# Reading an antibody interface with Darcynin 1

The target is Darcynin 1, from Cytophagales: MYTIFVLYQALPAWLSLSRSQREAFFDRKTTPLFARFEQEVQVRLFDAEAFHARFSDVMMISCNDLNQYYVFMEALRDTELFSKPYIEVKEVIVTRENGFKPFGKVGG

The starting antibody Fv, with VH and VL each numbered sequentially: VH: QVQLVQSGAEVKKPGSSVKVSCKASGGSFSSSVFHWVRQAPGQGLEWIGKIFVYFGFTNYNQKFKGRATITADKSTSTAYMELSSLRSEDTAVYYCARRPISKPLRLQYWGQGTLVTVSS VL: QIQLTQSPSSLSASVGDRVTITCSASSSIDAVYWYQQKPGKAPKAWIYYTSRLASGVPSRFSGSGSGTDYTLTISSLQPEDFATYYCQQGYDGLYTFGGGTKVEIK

Predicted structure:
Amino acid sequence: MYTIFVLYQALPAWLSLSRSQREAFFDRKTTPLFARFEQEVQVRLFDAEAFHARFSDVMMISCNDLNQYYVFMEALRDTELFSKPYIEVKEVIVTRENGFKPFGKVGG
Amino acid sequence: QVQLVQSGAEVKKPGSSVKVSCKASGGSFSSSVFHWVRQAPGQGLEWIGKIFVYFGFTNYNQKFKGRATITADKSTSTAYMELSSLRSEDTAVYYCARRPISKPLRLQYWGQGTLVTVSS
Amino acid sequence: QIQLTQSPSSLSASVGDRVTITCSASSSIDAVYWYQQKPGKAPKAWIYYTSRLASGVPSRFSGSGSGTDYTLTISSLQPEDFATYYCQQGYDGLYTFGGGTKVEIK
């Protein structure tokens, strides 16, 4: 299983939205993406603002196949999160739980 | 293991308010969405609204907008639903339901329900 | 706001019968979710994303559909299947349930 930590900063364009505008964006733009990928990825969010100066939040993405992560992130990149933008990614940390194990065969 | 334990049954008079609690254990409280759903005697399920705990965002069924208030307290891992200006037709079992933020359509975990009876 | 209409509202069938429940949306949606509720109990998630069975759900249950028309089928009804079944959607951020279908065993 892969666990990807996306460290990001909420930007002024996001912060200047009203509460109802932010709620509408999340429901109308992110909910369809989460539904589309609900079997491939799981997302958890962590507030980092009180602890770190460089980024405000951490998005932890769990998946079994990095291609699933890639397609999910490409779909997110097509939203206002990136096009306005509302967030700036500061770092992406990819990990594999339990490390590498023998695969059982060597491919050709 | 995720568990949801709701507050006990309540009897209310018309015109008053009720606040139902939903204490969550297990999983990440802040990365969850809590939904409230009610069921009047002999009737179907009716969605009231939801709260995205991480963001504090709420959405309501239009039928309840202005009367329902959904909140969450991260320090106690408890979600709340308050319904004001109660009428006899608000008599129902009120359920909280919880899902991860990344699974937006399935209401995976349900509380035991809270009977609210509104009578004069 | 998308409305879900379930049919029938109730049915009575014998053990071993094939039972089909329909859920019609007022506009096109991507999927429905099905819940089983027994008397005095909270609903249980039963079928995810139209056709995917929740853990522990017997293989006699199946779901299908697309667009506006969705079905839940029980291929061979068993006594433990007595319950009310609800369809649900929430793709526009506003969640709605169908009116429910009560399944009674003769």
């Amino acid at each position: 299983m892969y666990t990807i930590f996306v460290l990001y900063q909420a930007l002024p364009a996001w912060l200047s939205l009203s509460r109802s505008q932010r709620e509408a964006f999340f429901d109308r733009k992110t909910t369809p993406l989460f539904a589309r990928f609900e079997q491939e990825v799981q997302v958890r969010l962590f507030d980092a603002e009180a602890f770190h100066a460089r980024f405000s939040d951490v998005m932890m993405i769990s998946c079994n196949d990095l291609n699933q992560y890639y397609v999910f992130m490409e779909a997110l990149r097509d939203t206002e999160l990136f096009s306005k933008p509302y967030i700036e990614v500061k770092e992406v940390i990819v990990t594999r739980e339990n490390g590498f194990k023998p695969f059982g065969k060597v491919g050709g | 293991q995720v568990q949801l334990v709701q507050s006990g049954a309540e009897v209310k008079k018309p015109g008053s308010s009720v606040k139902v609690s939903c204490k969550a254990s297990g999983g990440s409280f802040s990365s969850s969405v809590f939904h409230w759903v009610r069921q009047a005697p002999g009737q179907g399920l009716e969605w009231i609204g939801k709260i995205f705990v991480y963001f504090g965002f709420t959405n309501y069924n239009q039928k309840f907008k202005g009367r329902a208030t959904i909140t969450a307290d991260k320090s106690t891992s408890t979600a709340y639903m308050e319904l004001s200006s109660l009428r006899s037709e608000d008599t129902a079992v009120y359920y909280c339901a919880r899902r991860p933020i990344s699974k937006p359509l399935r209401l995976q975990y349900w509380g035991q329900g809270t009977l609210v009876t509104v009578s004069s | 706001q998308i409305q879900l209409t379930q049919s029938p509202s109730s049915l009575s069938a014998s053990v071993g019968d094939r039972v089909t429940i329909t859920c019609s949306a007022s506009s096109s949606i991507d999927a429905v979710y099905w819940y089983q509720q027994k008397p005095g109990k909270a609903p249980k998630a039963w079928i995810y994303y139209t056709s995917r069975l929740a853990s522990g759900v017997p293989s006699r249950f199946s779901g299908s559909g697309s667009g506006t028309d969705y079905t839940l089928t029980i291929s061979s009804l068993q006594p433990e299947d007595f319950a009310t079944y609800y369809c649900q959607q929430g793709y526009d951020g506003l969640y709605t349930f169908g009116g429910g279908t009560k399944v009674e065993i003769k």

The structures and binding effects described here are all computed predictions, and none has been measured.

## CDR-H3 and the light chain

What does VH Pro104→Met do in CDR-H3? The mutant comes out behind its parent, the starting design, in the prediction. Proline rests against Thr31, Phe34 and Ala35 on a target helix, whereas methionine leaves no reliable model of the complex. The compact ring probably both fits this surface and steadies the loop.

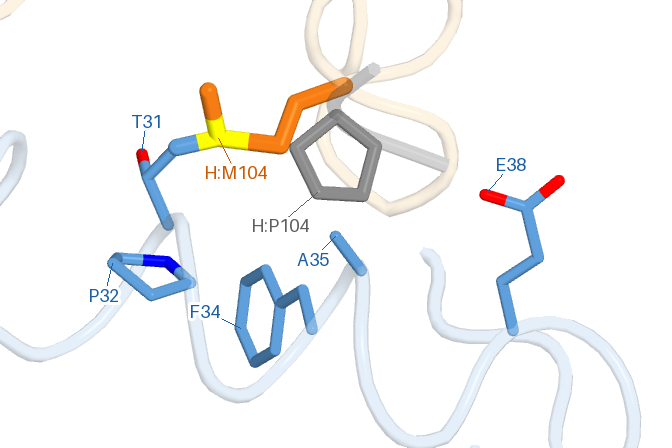
VH Pro104→Met, with the old side chain in gray, the new one in orange, and target Thr31, Phe34 and Ala35 among the residues in blue. The close-ups each come from a single predicted structure, whose polar contacts are dashed; a bond that most other predictions lack is treated as absent in the text.

How do VL Tyr33→Trp in CDR-L1 and VL Gly90→Ala in CDR-L3 fare together? The prediction puts them behind the parent. The tyrosine hydrogen-bonds to target Glu38, while the glycine has no stable contact. Tryptophan lacks the hydroxyl, which may matter, but the mutant's placement is uncertain and either mutation could be responsible.

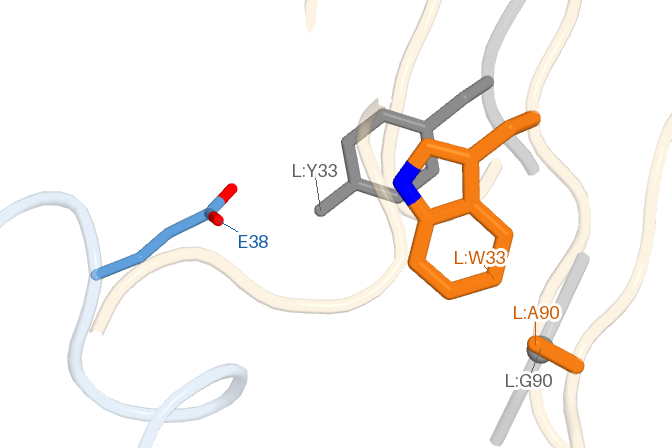
VL Tyr33→Trp and VL Gly90→Ala with target Glu38.

What about VH Ser102→Thr in CDR-H3, paired with VL Tyr33→Lys? This mutant also comes out behind, with no dependable predicted structure. The serine nestles against Gln42 and Val43 on a target strand and hydrogen-bonds to the latter's backbone. Threonine's extra methyl might crowd that spot, or lysine might poorly replace tyrosine at target Glu38 despite its complementary charge.

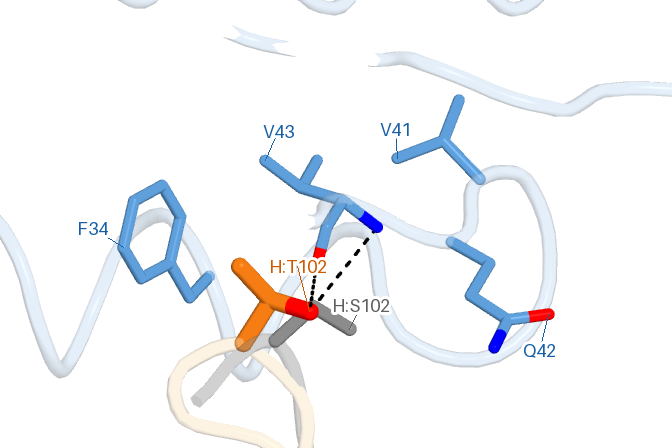
VH Ser102→Thr beside target Phe34, Gln42 and Val43.

## CDR-H2 and other loops facing the helices

How does CDR-H2 respond to VH Phe57→Glu? It leaves the design behind the parent in the prediction. The phenylalanine lies against target Arg22 and Glu23, and the mutant cannot be placed with confidence. Even charged residues have hydrocarbon stems, which a ring probably covers better than a carboxylate does.

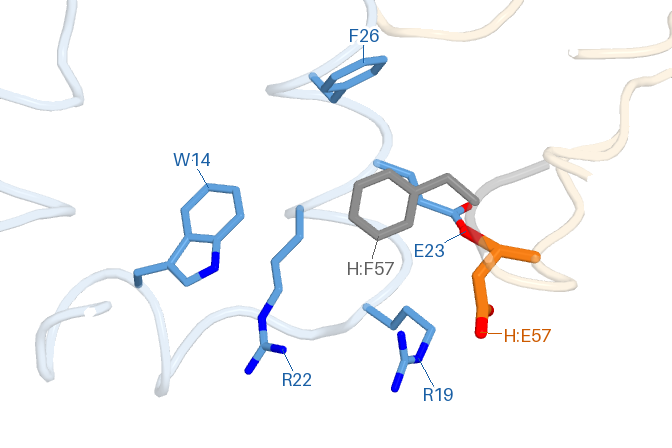
VH Phe57→Glu near target Arg22, Glu23 and Phe26.

What follows from combining VH Tyr54→Lys with VH Pro104→Leu? The pair falls behind in the prediction. The tyrosine lies along target Leu45, Phe46 and Asp47, hydrogen-bonding to the backbone of the last two and to target Asp57. Lysine is unlikely to reproduce this, and leucine removes the proline ring from the helix. No trustworthy complex emerges, and the two costs cannot be separated.

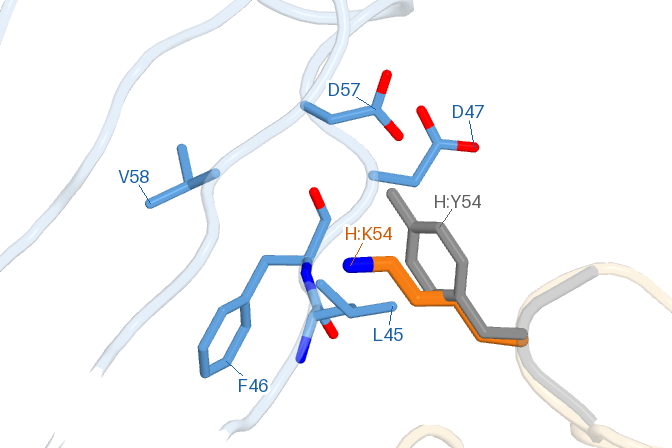
VH Tyr54→Lys laid onto the parent's pose, with target Leu45, Phe46, Asp47 and Asp57.

Does VL Tyr49→Phe, which removes a hydroxyl from CDR-L2, make a difference? It does, coming out behind in the prediction. The tyrosine only grazes target Ala35 and the mutant's binding mode is unresolved, so the contacts do not explain the loss.

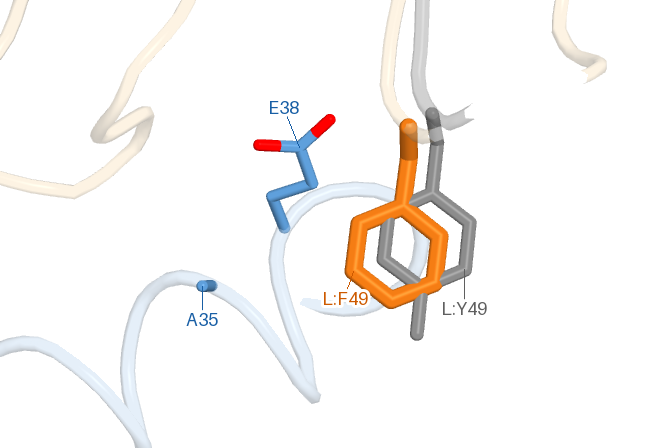
VL Tyr49→Phe near target Ala35 and Glu38.

Back in CDR-H2, what is the effect of VH Lys50→Thr? The parent stays ahead in the prediction. The lysine forms a salt bridge with target Asp27. Although the mutant yields no reliable structure, a short, neutral threonine presumably supplies neither the reach nor the charge for that pairing.

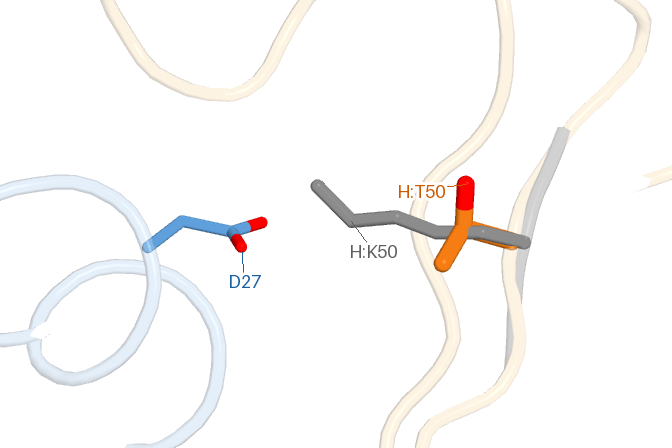
VH Lys50→Thr laid onto the parent's pose, with target Asp27.

What happens with a positive charge introduced by VH Phe57→Lys? Like glutamate, lysine comes out behind in the prediction. The ring against target Arg22 and Glu23 is gone, and the complex is again uncertain. Since neither charge helps, this position seems to depend on nonpolar packing.

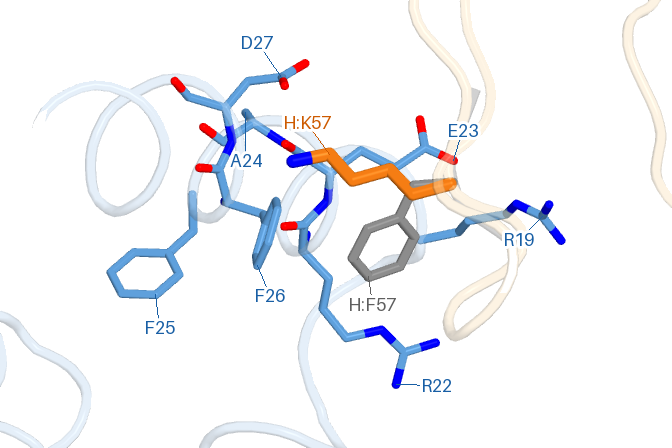
VH Phe57→Lys laid onto the parent's pose, near target Arg22, Glu23 and Phe26.

And if VH Phe57→Glu is joined by VH Lys103→Ala in CDR-H3? The mutant lands behind, without a settled predicted arrangement, so the starting design remains the parent. The lysine hydrogen-bonds to the backbone of target Glu38, but its importance is unclear because the glutamate mutation is already unfavorable alone.

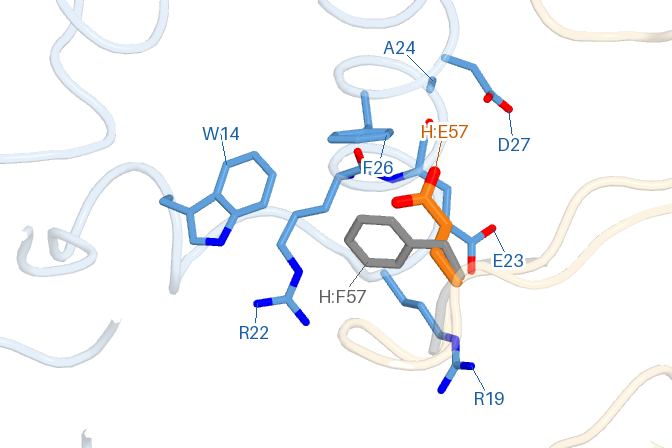
VH Phe57→Glu laid onto the parent's pose, near target Arg19, Arg22 and Glu23.

## Along the target's strand and helices

How do VH Ser31→Asn in CDR-H1 and VH Phe52→Ile in CDR-H2 compare with the parent? They come out far ahead in the prediction, and this mutant becomes the parent. Asparagine keeps serine's contact with target Arg44 and its hydrogen bond to the backbone of target Leu45, and now also packs against that leucine. Isoleucine holds on to target Phe26 but leaves Asp27. Elsewhere, VH Ser102 trades target Gln42 for Phe34. A closer fit on the strand and less bulk at the helix may both help, though this mutant cannot divide the credit.

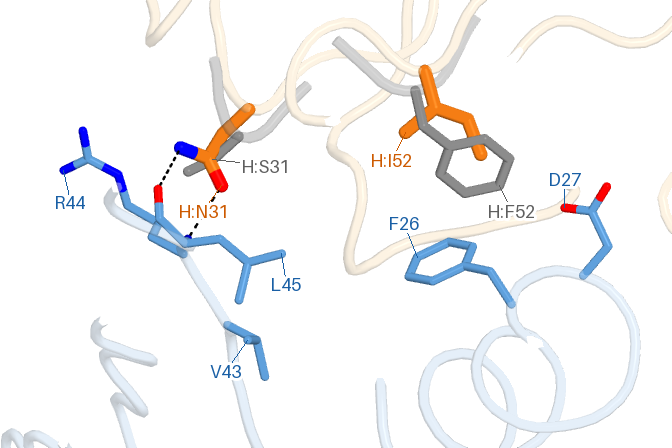
VH Ser31→Asn and VH Phe52→Ile with target Phe26, Asp27, Arg44 and Leu45.

What does VH Arg106→Val do in CDR-H3? It drops far behind the new parent in the prediction. The arginine has no consistent target contact, yet without it the complex cannot be modelled confidently. Direct contacts offer no explanation; the arginine may support the loop or complement the charge of nearby target Glu38.

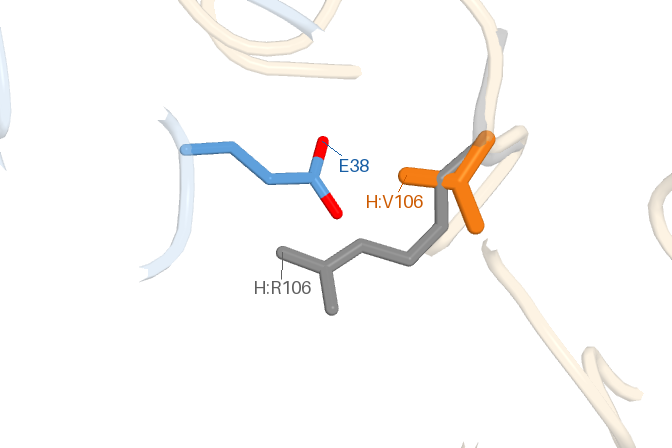
VH Arg106→Val laid onto the parent's pose, with target Glu38.

Does one extra methylene in CDR-L3, from VL Asp92→Glu, matter? The mutant comes out ahead in the prediction and is carried forward. Aspartate only brushes target Asp27 and Arg28, while glutamate settles against the arginine. Its longer reach probably accounts for the gain, which comes even though VH Lys103 loses its hydrogen bond to the backbone of target Glu38.

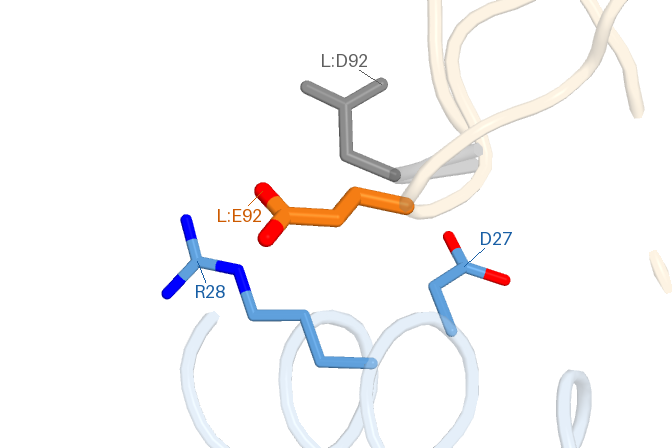
VL Asp92→Glu beside target Asp27 and Arg28.

What if VH Ile52→Phe puts the earlier ring back? The prediction places it behind the parent, so isoleucine stays. Both residues touch target Phe26, but with the ring restored, VH Phe57 loses its own contact there and VH Asn59 loses a hydrogen bond to target Asp27. VL Tyr48 gains a contact with target Glu38. Isoleucine thus contributes in its own right, perhaps by leaving its neighbors room to settle.

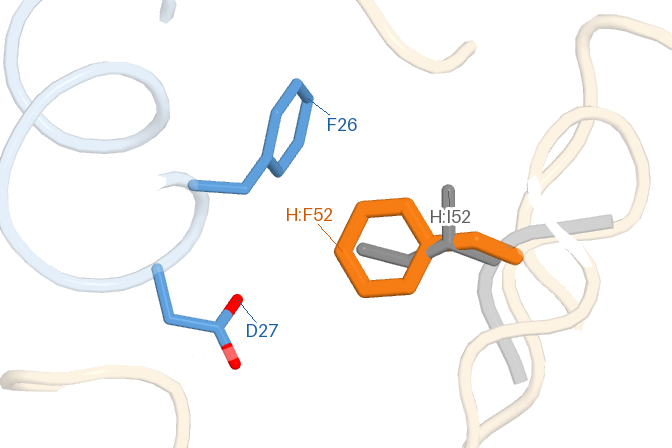
VH Ile52→Phe beside target Phe26 and Asp27.

## In and around the CDR3 loops

At the base of CDR-H3, what comes of VH Arg99→Ser? This mutant comes out far ahead in the prediction and takes over as parent. Neither residue touches the target steadily, so the effect appears indirect. VH Ser102 regains target Gln42, and VH Lys103 and VL Tyr33 now pack against target Glu38. Meanwhile, VH Ile101 leaves target Phe26 and VH Pro104 leaves target Ala35. Removing a bulky, charged side chain may let the loop seat itself differently.

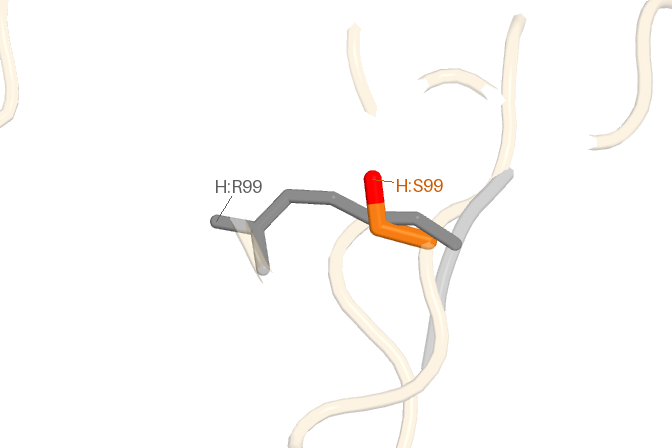
VH Arg99→Ser, with no target residue close enough to be drawn.

How does VH Thr58→Val fare over in CDR-H2? It comes out about level in the prediction, and the parent keeps threonine. Both residues hydrogen-bond to target Glu23 through their own backbone, which probably explains why exchanging a side-chain hydroxyl for a methyl matters so little.

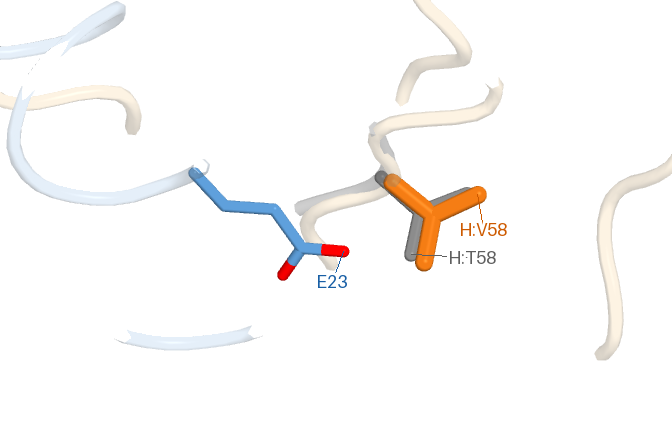
VH Thr58→Val beside target Glu23.

What do two large rings, VH Ser102→Trp and VL Glu92→Trp, bring? Together they finish behind the parent in the prediction. VH Trp102 still touches target Gln42 and Val43 but lacks serine's hydrogen bond to the strand. VL Trp92 still lies against target Arg28 but offers no negative charge. Either loss of polar chemistry could be responsible.

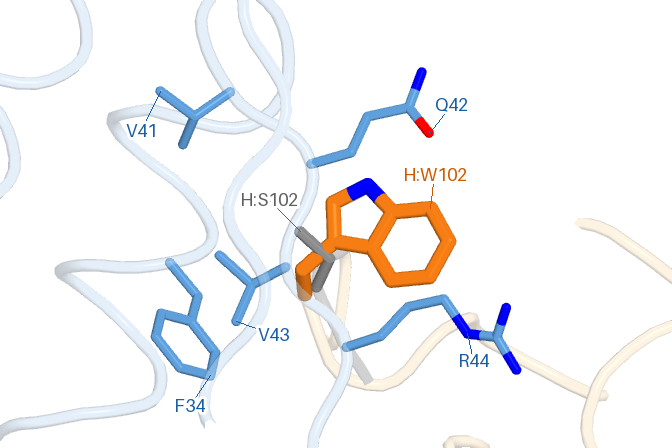
VH Ser102→Trp near target Phe34, Gln42 and Val43.

What about VH Ser102→Val on its own? The mutant comes out far behind in the prediction. Valine packs against target Phe34 and Val43, giving up the Gln42 contact and the hydrogen bond to the strand. VH Ile101 regains target Phe26, but VH Thr58 loses its bond to target Glu23. The site seems to want a small, unbranched side chain with a hydroxyl, which also fits the double mutants carrying threonine or tryptophan here.

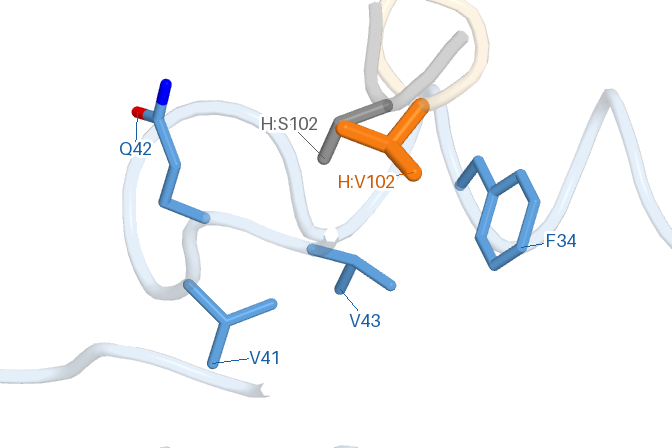
VH Ser102→Val near target Phe34, Gln42 and Val43.

What does reversing a charge with VL Glu92→Arg do? It puts the mutant behind the parent in the prediction. The new arginine still contacts target Arg28, but the two positive charges now sit close together and probably repel. VH Thr58 also loses its bond to target Glu23, and VH Leu105 its contact with target Ala35.

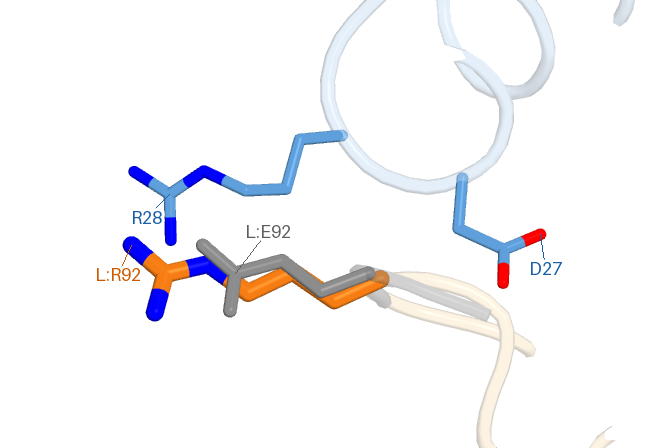
VL Glu92→Arg beside target Asp27 and Arg28.

## The whole interface

The best design of the series carries VH Ser31→Asn, VH Phe52→Ile, VH Arg99→Ser and VL Asp92→Glu. It comes out far ahead of the start in the prediction, with a confidently modelled interface.

Its sequence is: VH: QVQLVQSGAEVKKPGSSVKVSCKASGGSFSNSVFHWVRQAPGQGLEWIGKIIVYFGFTNYNQKFKGRATITADKSTSTAYMELSSLRSEDTAVYYCARSPISKPLRLQYWGQGTLVTVSS VL: QIQLTQSPSSLSASVGDRVTITCSASSSIDAVYWYQQKPGKAPKAWIYYTSRLASGVPSRFSGSGSGTDYTLTISSLQPEDFATYYCQQGYEGLYTFGGGTKVEIK

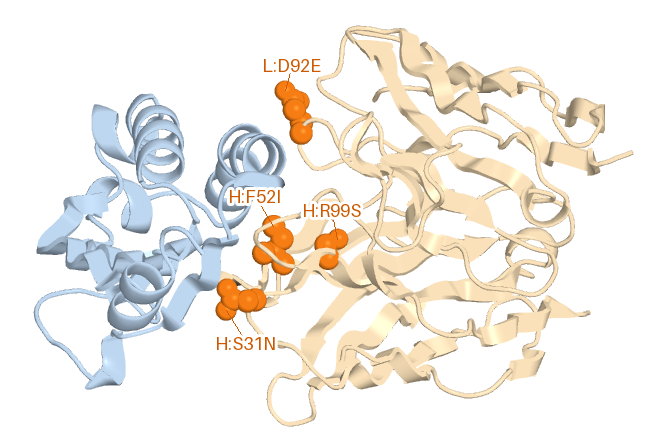
The final complex, with the target in pale blue, the binder in pale orange and side chains that differ from the start as orange spheres.

Along the target's strands, the predictions favor side chains that hydrogen-bond to backbone: VH Ser102 at target Val43, VH Asn31 at target Leu45, and VH Tyr54 at target Phe46 and Asp47. Serine has the clearest support, since the other two positions change only in double mutants. Around target Phe26 they favor a nonpolar cluster, with the rings of VH Phe55 and VH Phe57 beside the smaller VH Ile52. VH Pro104 adds a compact fit against target Thr31 and Phe34.

The target's charged helical residues are best met, in these models, by opposite charges: VH Lys50 at target Asp27, VL Glu92 at target Arg28 and, in the final complex, salt bridges from VH Arg106 to target Glu38 and from VL Arg52 to target Glu40. The predictions also favor keeping VL Tyr33 and VL Tyr49, which ends up against target Ala35 and Arg36, and prefer a small serine to arginine at VH position 99.

They disfavor a charge in place of VH Phe57, a hydrophobic or bulky replacement for VH Ser102, a longer side chain for VH Pro104, and a positive charge facing target Arg28. They also caution against treating a residue as dispensable because it shows little contact in one model, as VH Arg106 and VL Tyr49 illustrate.